# A nanobody against a helical face of UspA

The surface this nanobody covers is mainly one side of a helix in universal stress protein UspA from Paracoccaceae. Small alanine and serine side chains line it, alongside a glutamate and a leucine. All structures and binding outcomes here come from computer prediction, not from experiment.

Target sequence: MYRKIVFPVDLTHIDQLARALQTAIDLALHYKAEICFLGVTGTAPSAIARTPHDYENKLAAFASEQGLAHGLTTSFKACLSHDPTIDTDKTLLAAIEELGGDLVVMQTHAPQALDYVWAGHGDTIAARSQASVFLVR

Starting nanobody: EVQLVESGGGVVQPGGSLRLSCAASGSISSFDIMAWYRQAPGKQRELVALITLAGSINSADSVKGRFTISRVNAKDTVYLQMNSLRPEDTALYYCYMQKVYDGEKIDYWGQGTLVTVSS

Predicted starting complex, target first:
């Protein structure tokens, strides 16, 4: 049914995404699909990464951890955003198309993480993407 | 080039304990993931436990509560403490380490140490 799941991840709030992450893992195991972990980072240092290259390495390591822990094929894509509040929908839509993702599994909101980078973008993705979308609350 | 050498395998009775060691020829602080895998005769290699550089730990359900992975960076060594051993834990145990360099995964495997659990 599905072959490539795209999972938008926020590495600074991964503990808030456990249900969505487990959902993506369960679906990937069921369909024998791969998961691509999609991240977005700015050019300035943050709590998780000092540079975009450092961010990319951490995202790659996270993807590897999930793949090894669950016996899944995983990949990653780190996108650079100069203003994540303005171009996040465009970045996510473009990445899903470029990756050939046929299912997006994402956490819609993180009540205990007001700066969750993907908060509220699920509605736009569901309306505009050609992929199926599984929004986890 | 990093080499991984396992030790600590042997024959033990059910309920016994063993501690496996994996000595690396280079600094283990350069690796993102360090793990133990095992392969029983006629079976596929499976993950036993992994530990990340950040300290995240994942263990197979079959060994949770009995096996503990740890690392000592100063000794460039990763350990697997195996308690309450069962006959189904009999396998060749492999050390594994992975790093991401310039977006590429580079991985290393040890040659394995045999663990036999029998009465």
């Amino acid at each position: 049914m599905y072959r490539k799941i795209v999972f938008p991840v926020d590495l600074t709030h991964i503990d808030q995404l456990a249900r969505a992450l487990q959902t993506a893992i369960d679906l990937a195991l069921h369909y024998k699909a791969e998961i691509c972990f999609l991240g977005v980072t700015g050019t300035a240092p943050s709590a998780i990464a000092r540079t975009p290259h450092d961010y990319e390495n951490k995202l790659a390591a996270f993807a590897s951890e999930q793949g090894l822990a669950h016996g899944l094929t995983t990949s990653f894509k780190a996108c650079l955003s100069h203003d994540p509040t303005i171009d996040t929908d465009k970045t996510l839509l473009a990445a899903i198309e470029e990756l050939g993702g046929d299912l997006v599994v994402m956490q819609t909101h993180a009540p205990q993480a007001l700066d969750y980078v993907w908060a509220g973008h699920g509605d736009t993705i569901a309306a505009r993407s050609q992929a199926s979308v599984f929004l986890v609350r | 080039e990093v080499q991984l050498v396992e030790s600590g395998g042997g024959v033990v009775q059910p309920g016994g304990s063993l501690r496996l060691s994996c000595a690396a020829s280079g600094s283990i602080s350069s690796f993102d993931i360090m793990a133990w895998y095992r392969q029983a005769p006629g079976k596929q290699r499976e993950l036993v436990a992994l530990i990340t550089l950040a300290g995240s730990i994942n263990s197979a359900d079959s060994v949770k509560g009995r096996f503990t992975i740890s690392r000592v960076n100063a000794k460039d060594t990763v350990y697997l403490q195996m308690n309450s051993l069962r006959p189904e834990d009999t396998a060749l145990y492999y050390c594994y380490m992975q790093k991401v360099y310039d977006g590429e995964k580079i991985d290393y495997w040890g040659q394995g140490t045999l663990v036999t659990v029998s009465s």

Numbering runs sequentially along each chain, without an antibody scheme. Every edit is in the nanobody, and each variant is built on and compared with the working design, the best so far.

## Contacts along the helix

Variant 1 is Ile33Gln, replacing a CDR1 residue that rests against target Ser64, Glu65 and Leu68. Predicted affinity is lower, and no reliable binding pose emerges. A flexible amide probably covers this partly nonpolar patch less well than compact isoleucine.

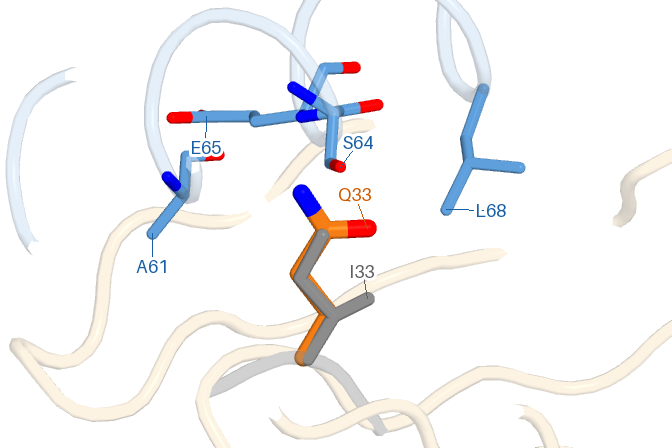
Ile33Gln overlaid on the earlier pose near Ser64, Glu65 and Leu68, with the old side chain gray, the new one orange and target residues blue. In every panel, a dashed line is a polar contact in that particular model; the text follows the consensus of the predictions, so the two can differ.

In CDR2, Leu50 touches target Ala69, and variant 2 makes the edit Leu50Phe. The result is a predicted loss, with the nanobody's placement uncertain. An alanine lets its partner come close to the helix, which may leave too little room for a rigid ring.

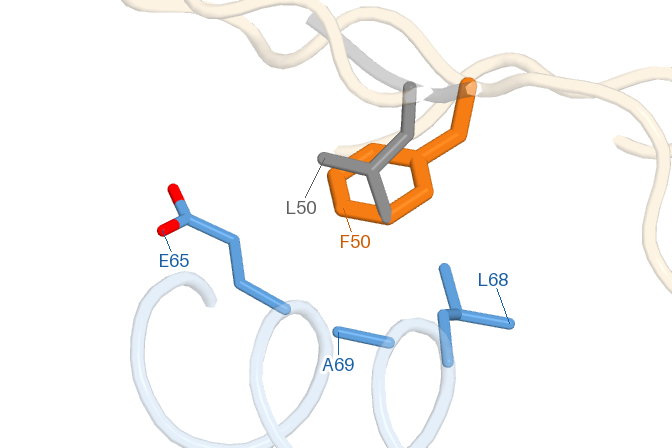
Leu50Phe beside target Glu65, Leu68 and Ala69.

Variant 3 pairs Asn58Tyr in CDR2 with Gln98Ala in CDR3. Asn58 hydrogen-bonds to target Glu65 and touches Ala69, while Gln98 hydrogen-bonds to target Ser64. This variant is predicted to bind more weakly and has no dependable pose. Removing two hydrogen-bonding amides is a plausible cause, though their shares cannot be separated.

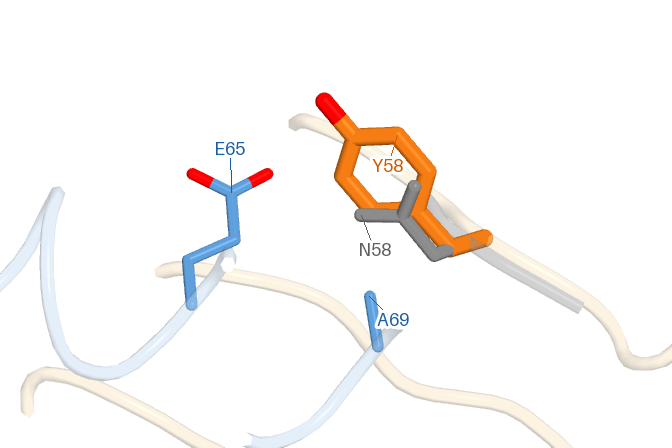
Asn58Tyr overlaid on the earlier pose, with target Glu65 and Ala69.

Variant 4 introduces two aromatics: Ile33Tyr over target Ser64, Glu65 and Leu68, and Val100Trp where CDR3 meets target Ala60. Predicted affinity is lower, and the complex is poorly defined. Either large ring could hold the nanobody away from the helix. The starting sequence remains the working design.

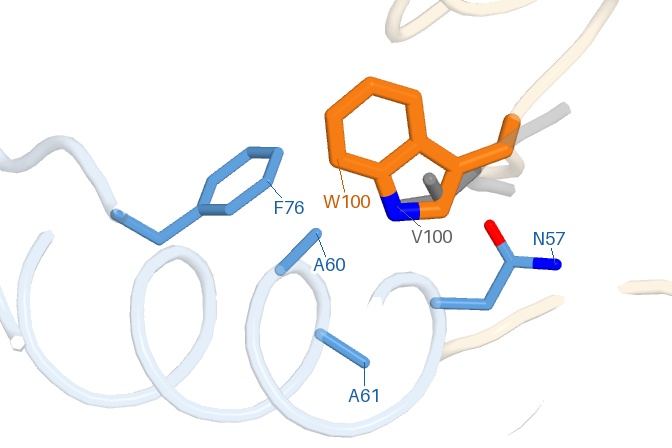
Val100Trp overlaid on the earlier pose, with target Asn57, Ala60, Ala61 and Phe76.

## Around target Ser64, Glu65 and Ala60

Variant 5, Gln98Glu, puts a charge on the side chain that hydrogen-bonds to target Ser64. It brings a predicted gain and becomes the working design. Glu98 makes the same bond, so the contacts alone do not explain the difference. A carboxylate may accept the serine's hydrogen more strongly than an amide does.

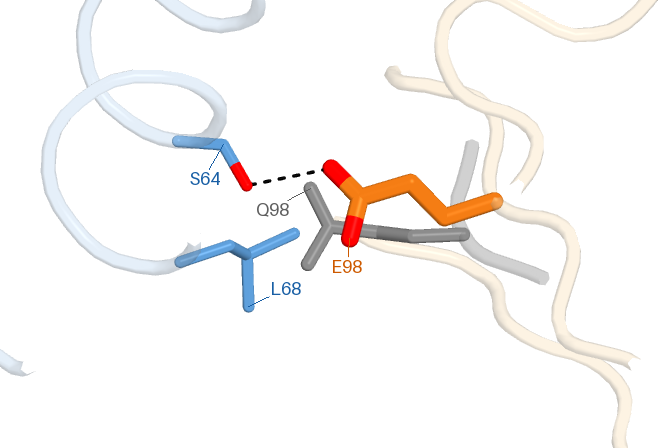
Gln98Glu with target Ser64 and Leu68.

Variant 6 combines Asp32Lys, at a CDR1 contact with target Ala61, and Ser56His, at a CDR2 hydrogen bond to target Glu65. The predicted loss is large, and no convincing pose remains. Histidine may be too bulky to reproduce serine's bond, or the longer, oppositely charged lysine may fit poorly.

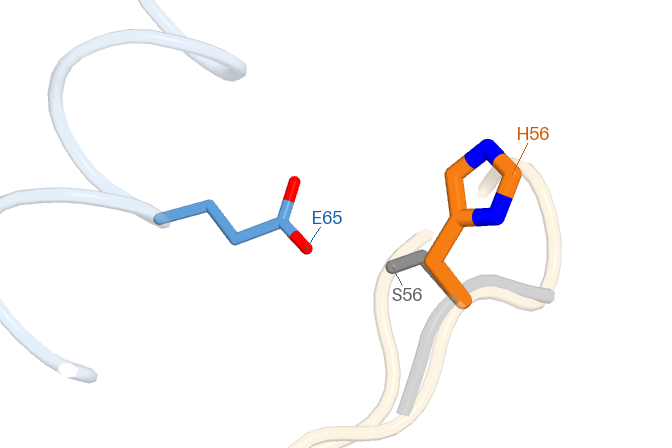
Ser56His overlaid on the earlier pose, next to target Glu65.

Met34Thr and Val100Ile make up variant 7. Met34 has no consistent contact with the target, whereas Val100 lies against target Asn57 and Ala60 in the working design. The variant is predicted to bind more tightly, and both edits are carried forward. Ile100 extends the contact to target Ala61, and nanobody Asp102 gains a hydrogen bond to target His53. The extra carbon plausibly fills space over the alanines, although Thr34, still without steady contact, could contribute indirectly.

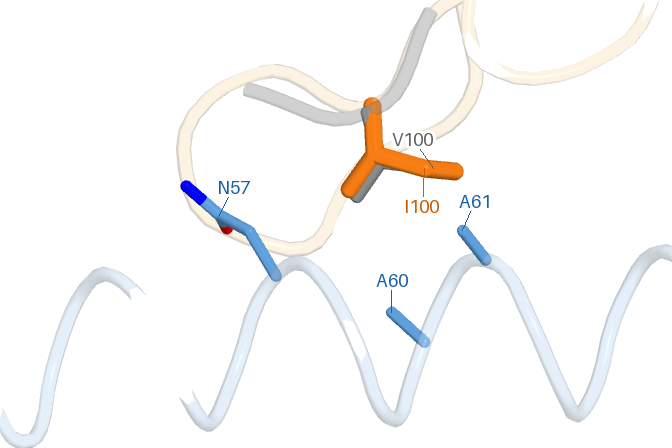
Val100Ile with target Asn57, Ala60 and Ala61.

Variant 8 applies Glu98Gln and Ile100Val, restoring the original residues at the bond to target Ser64 and the contact with Asn57, Ala60 and Ala61. Predicted affinity is lower. Gln98 keeps the hydrogen bond, but Val100 no longer reaches target Ala61. Since Thr34 is still present, it evidently cannot make up for the two reversions together.

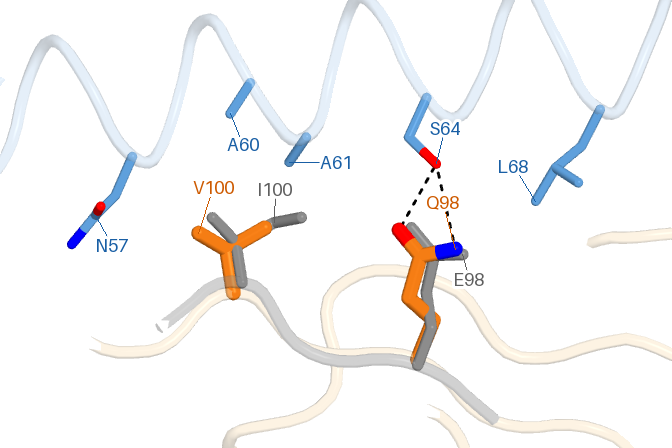
Ile100Val and Glu98Gln with target Asn57, Ala60, Ala61, Ser64 and Leu68.

## The middle of the site and the surrounding loops

Variant 9 tries Ile33His at the contact with target Ser64, Glu65 and Leu68. Predicted affinity is about level, and the working design keeps isoleucine. His33 retains those contacts, touches target Ala61 and hydrogen-bonds to its backbone. Nanobody Leu47 picks up target Ala69 and Glu98 picks up target Leu68, but Ser56 and Asn58 both lose their bonds to target Glu65. The small ring seems to fit, with its new contacts offset by those lost in CDR2.

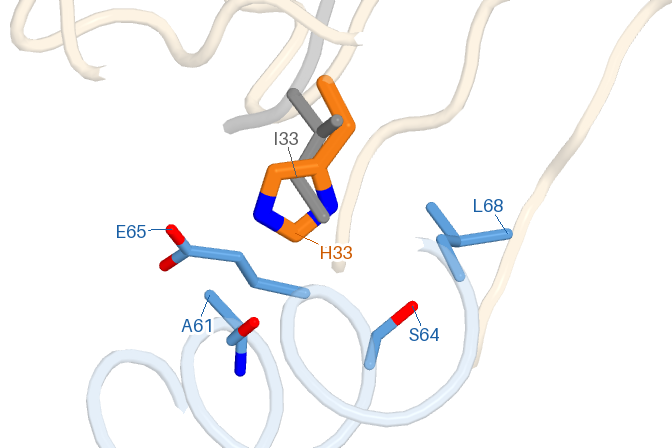
Ile33His with target Ala61, Ser64, Glu65 and Leu68.

Variant 10 carries Thr52Gln, Ile100Leu and Gly103Lys. Thr52 in CDR2 touches target Glu65, Ile100 covers target Asn57, Ala60 and Ala61, and the backbone of Gly103 hydrogen-bonds to that same Asn57. Predicted affinity is far lower, with no trustworthy pose. Replacing glycine may distort the CDR3 turn, but leucine's different branching or glutamine's length could also be responsible.

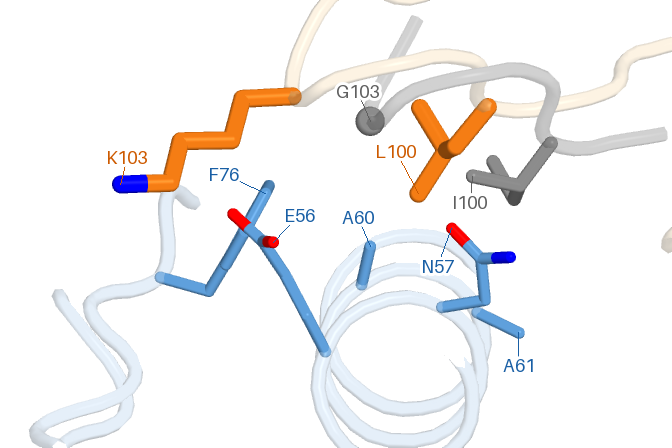
Ile100Leu and Gly103Lys with target Glu56, Asn57, Ala60, Ala61 and Phe76.

Variant 11 adds two acids, Ile33Glu and Asn58Asp. Ile33 lies against target Glu65 and its neighbors, and Asn58 hydrogen-bonds to that glutamate and touches target Ala69. The variant is predicted to bind much more weakly, and its pose is unresolved. Repulsion from Glu65 is a likely reason, and aspartate also lacks the donor group that asparagine supplies.

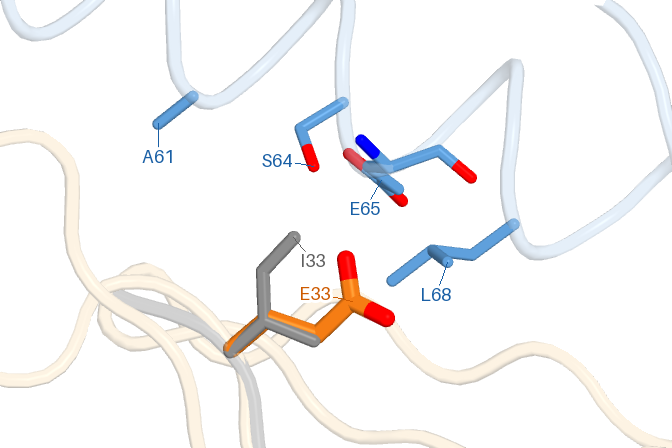
Ile33Glu overlaid on the earlier pose, with target Ala61, Ser64, Glu65 and Leu68.

Variant 12 makes Ser30Gly in CDR1 and Tyr101Val and Lys105Pro in CDR3. Ser30 and Tyr101 have no consistent target contact, and Lys105 only grazes target Ser64. Predicted affinity is higher, so all three edits enter the working design. Val101 just brushes target Asn57, while Gly30 and Pro105 make no lasting contact, which leaves the predicted gain largely unexplained. Proline might stiffen CDR3 in a useful shape, but no edit here is tested alone.

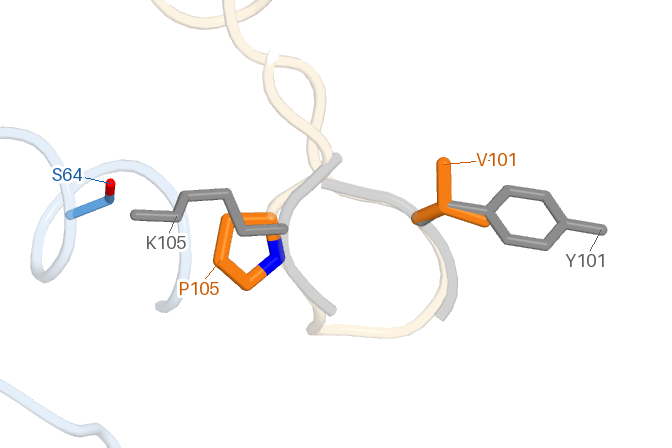
Tyr101Val and Lys105Pro with target Ser64.

## The patch around target Ala61

Variant 13, Ile33Ala, trims the side chain spanning target Ser64, Glu65 and Leu68 to a methyl group. A large predicted loss follows, and the nanobody has no well-defined placement. Alanine probably leaves a gap in the middle of the interface that isoleucine or histidine can fill.

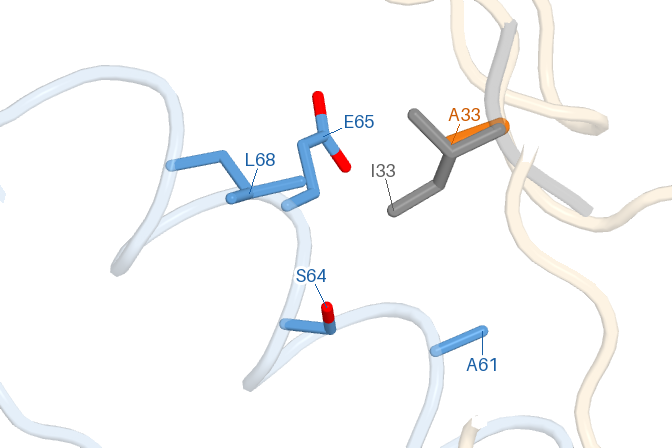
Ile33Ala overlaid on the earlier pose, with target Ala61, Ser64, Glu65 and Leu68.

In variant 14, Asp32Tyr replaces the short acid touching target Ala61. Predicted affinity is much lower. Tyr32 contacts both target Ala60 and Ala61, but nanobody Asp102 loses its hydrogen bond to target His53. The ring may crowd the area that Ile100 already occupies and shift CDR3.

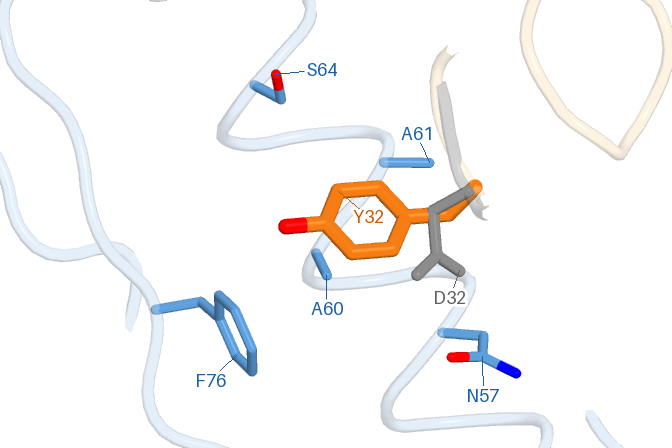
Asp32Tyr with the earlier binder overlaid on the new pose, near target Asn57, Ala60, Ala61, Ser64 and Phe76.

Variant 15 is Ile100Val alone, shortening the side chain over target Asn57, Ala60 and Ala61. It is predicted to bind far more weakly and yields no reliable pose. This isolates the value of isoleucine's extra carbon, which probably completes the packing at Ala61. Valine does support a pose in earlier designs, so the severity likely depends on the surrounding loop.

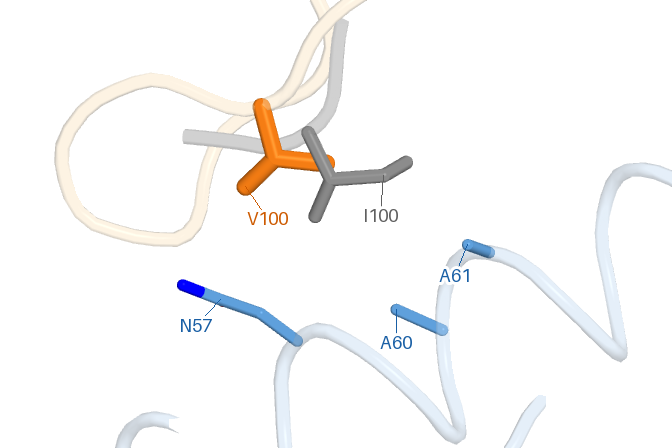
Ile100Val overlaid on the earlier pose, with target Asn57, Ala60 and Ala61.

## What this surface asks of a binder

The best design is variant 12, carrying Ser30Gly, Met34Thr, Gln98Glu, Val100Ile, Tyr101Val and Lys105Pro. Its predicted affinity is far higher than that of the starting nanobody, and its interface is modelled with confidence.

Final nanobody: EVQLVESGGGVVQPGGSLRLSCAASGSISGFDITAWYRQAPGKQRELVALITLAGSINSADSVKGRFTISRVNAKDTVYLQMNSLRPEDTALYYCYMEKIVDGEPIDYWGQGTLVTVSS

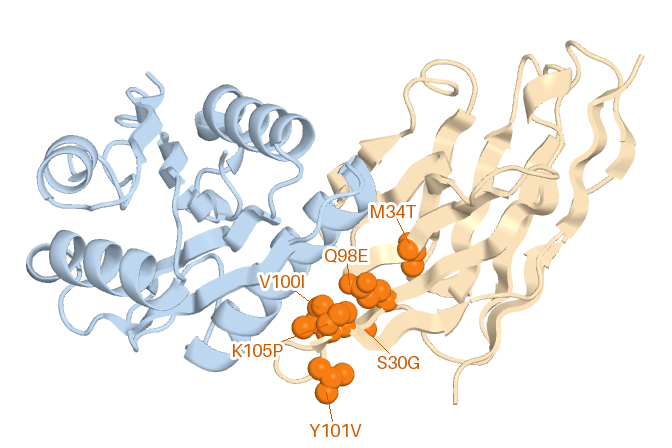
The final complex, with the target pale blue, the nanobody pale orange and side chains that differ from the start as orange spheres.

The predictions favor medium-sized aliphatic side chains along the helix. Nanobody Ile100 covers target Asn57, Ala60 and Ala61, and Ile33 spans target Ser64, Glu65 and Leu68, where histidine is a comparable alternative. Nanobody Leu50 meets target Leu68 and Ala69, with Tyr96 also against that leucine.

Around this core, the predictions favor matched polar partners. Nanobody Glu98 bonds to target Ser64, Asp102 to target His53, and the Gly103 backbone to target Asn57. Target Glu65 appears best served by the small neutral side chains of nanobody Thr52, Ser56 and Asn58, although these are changed only in combination with other edits.

The predictions disfavor large aromatics at nanobody positions 32 and 50, glutamine at 33, and shrinking either isoleucine. With less certainty, because the edits come in groups, they also argue against acids facing target Glu65, large rings at nanobody positions 33 and 100, and replacing Gly103.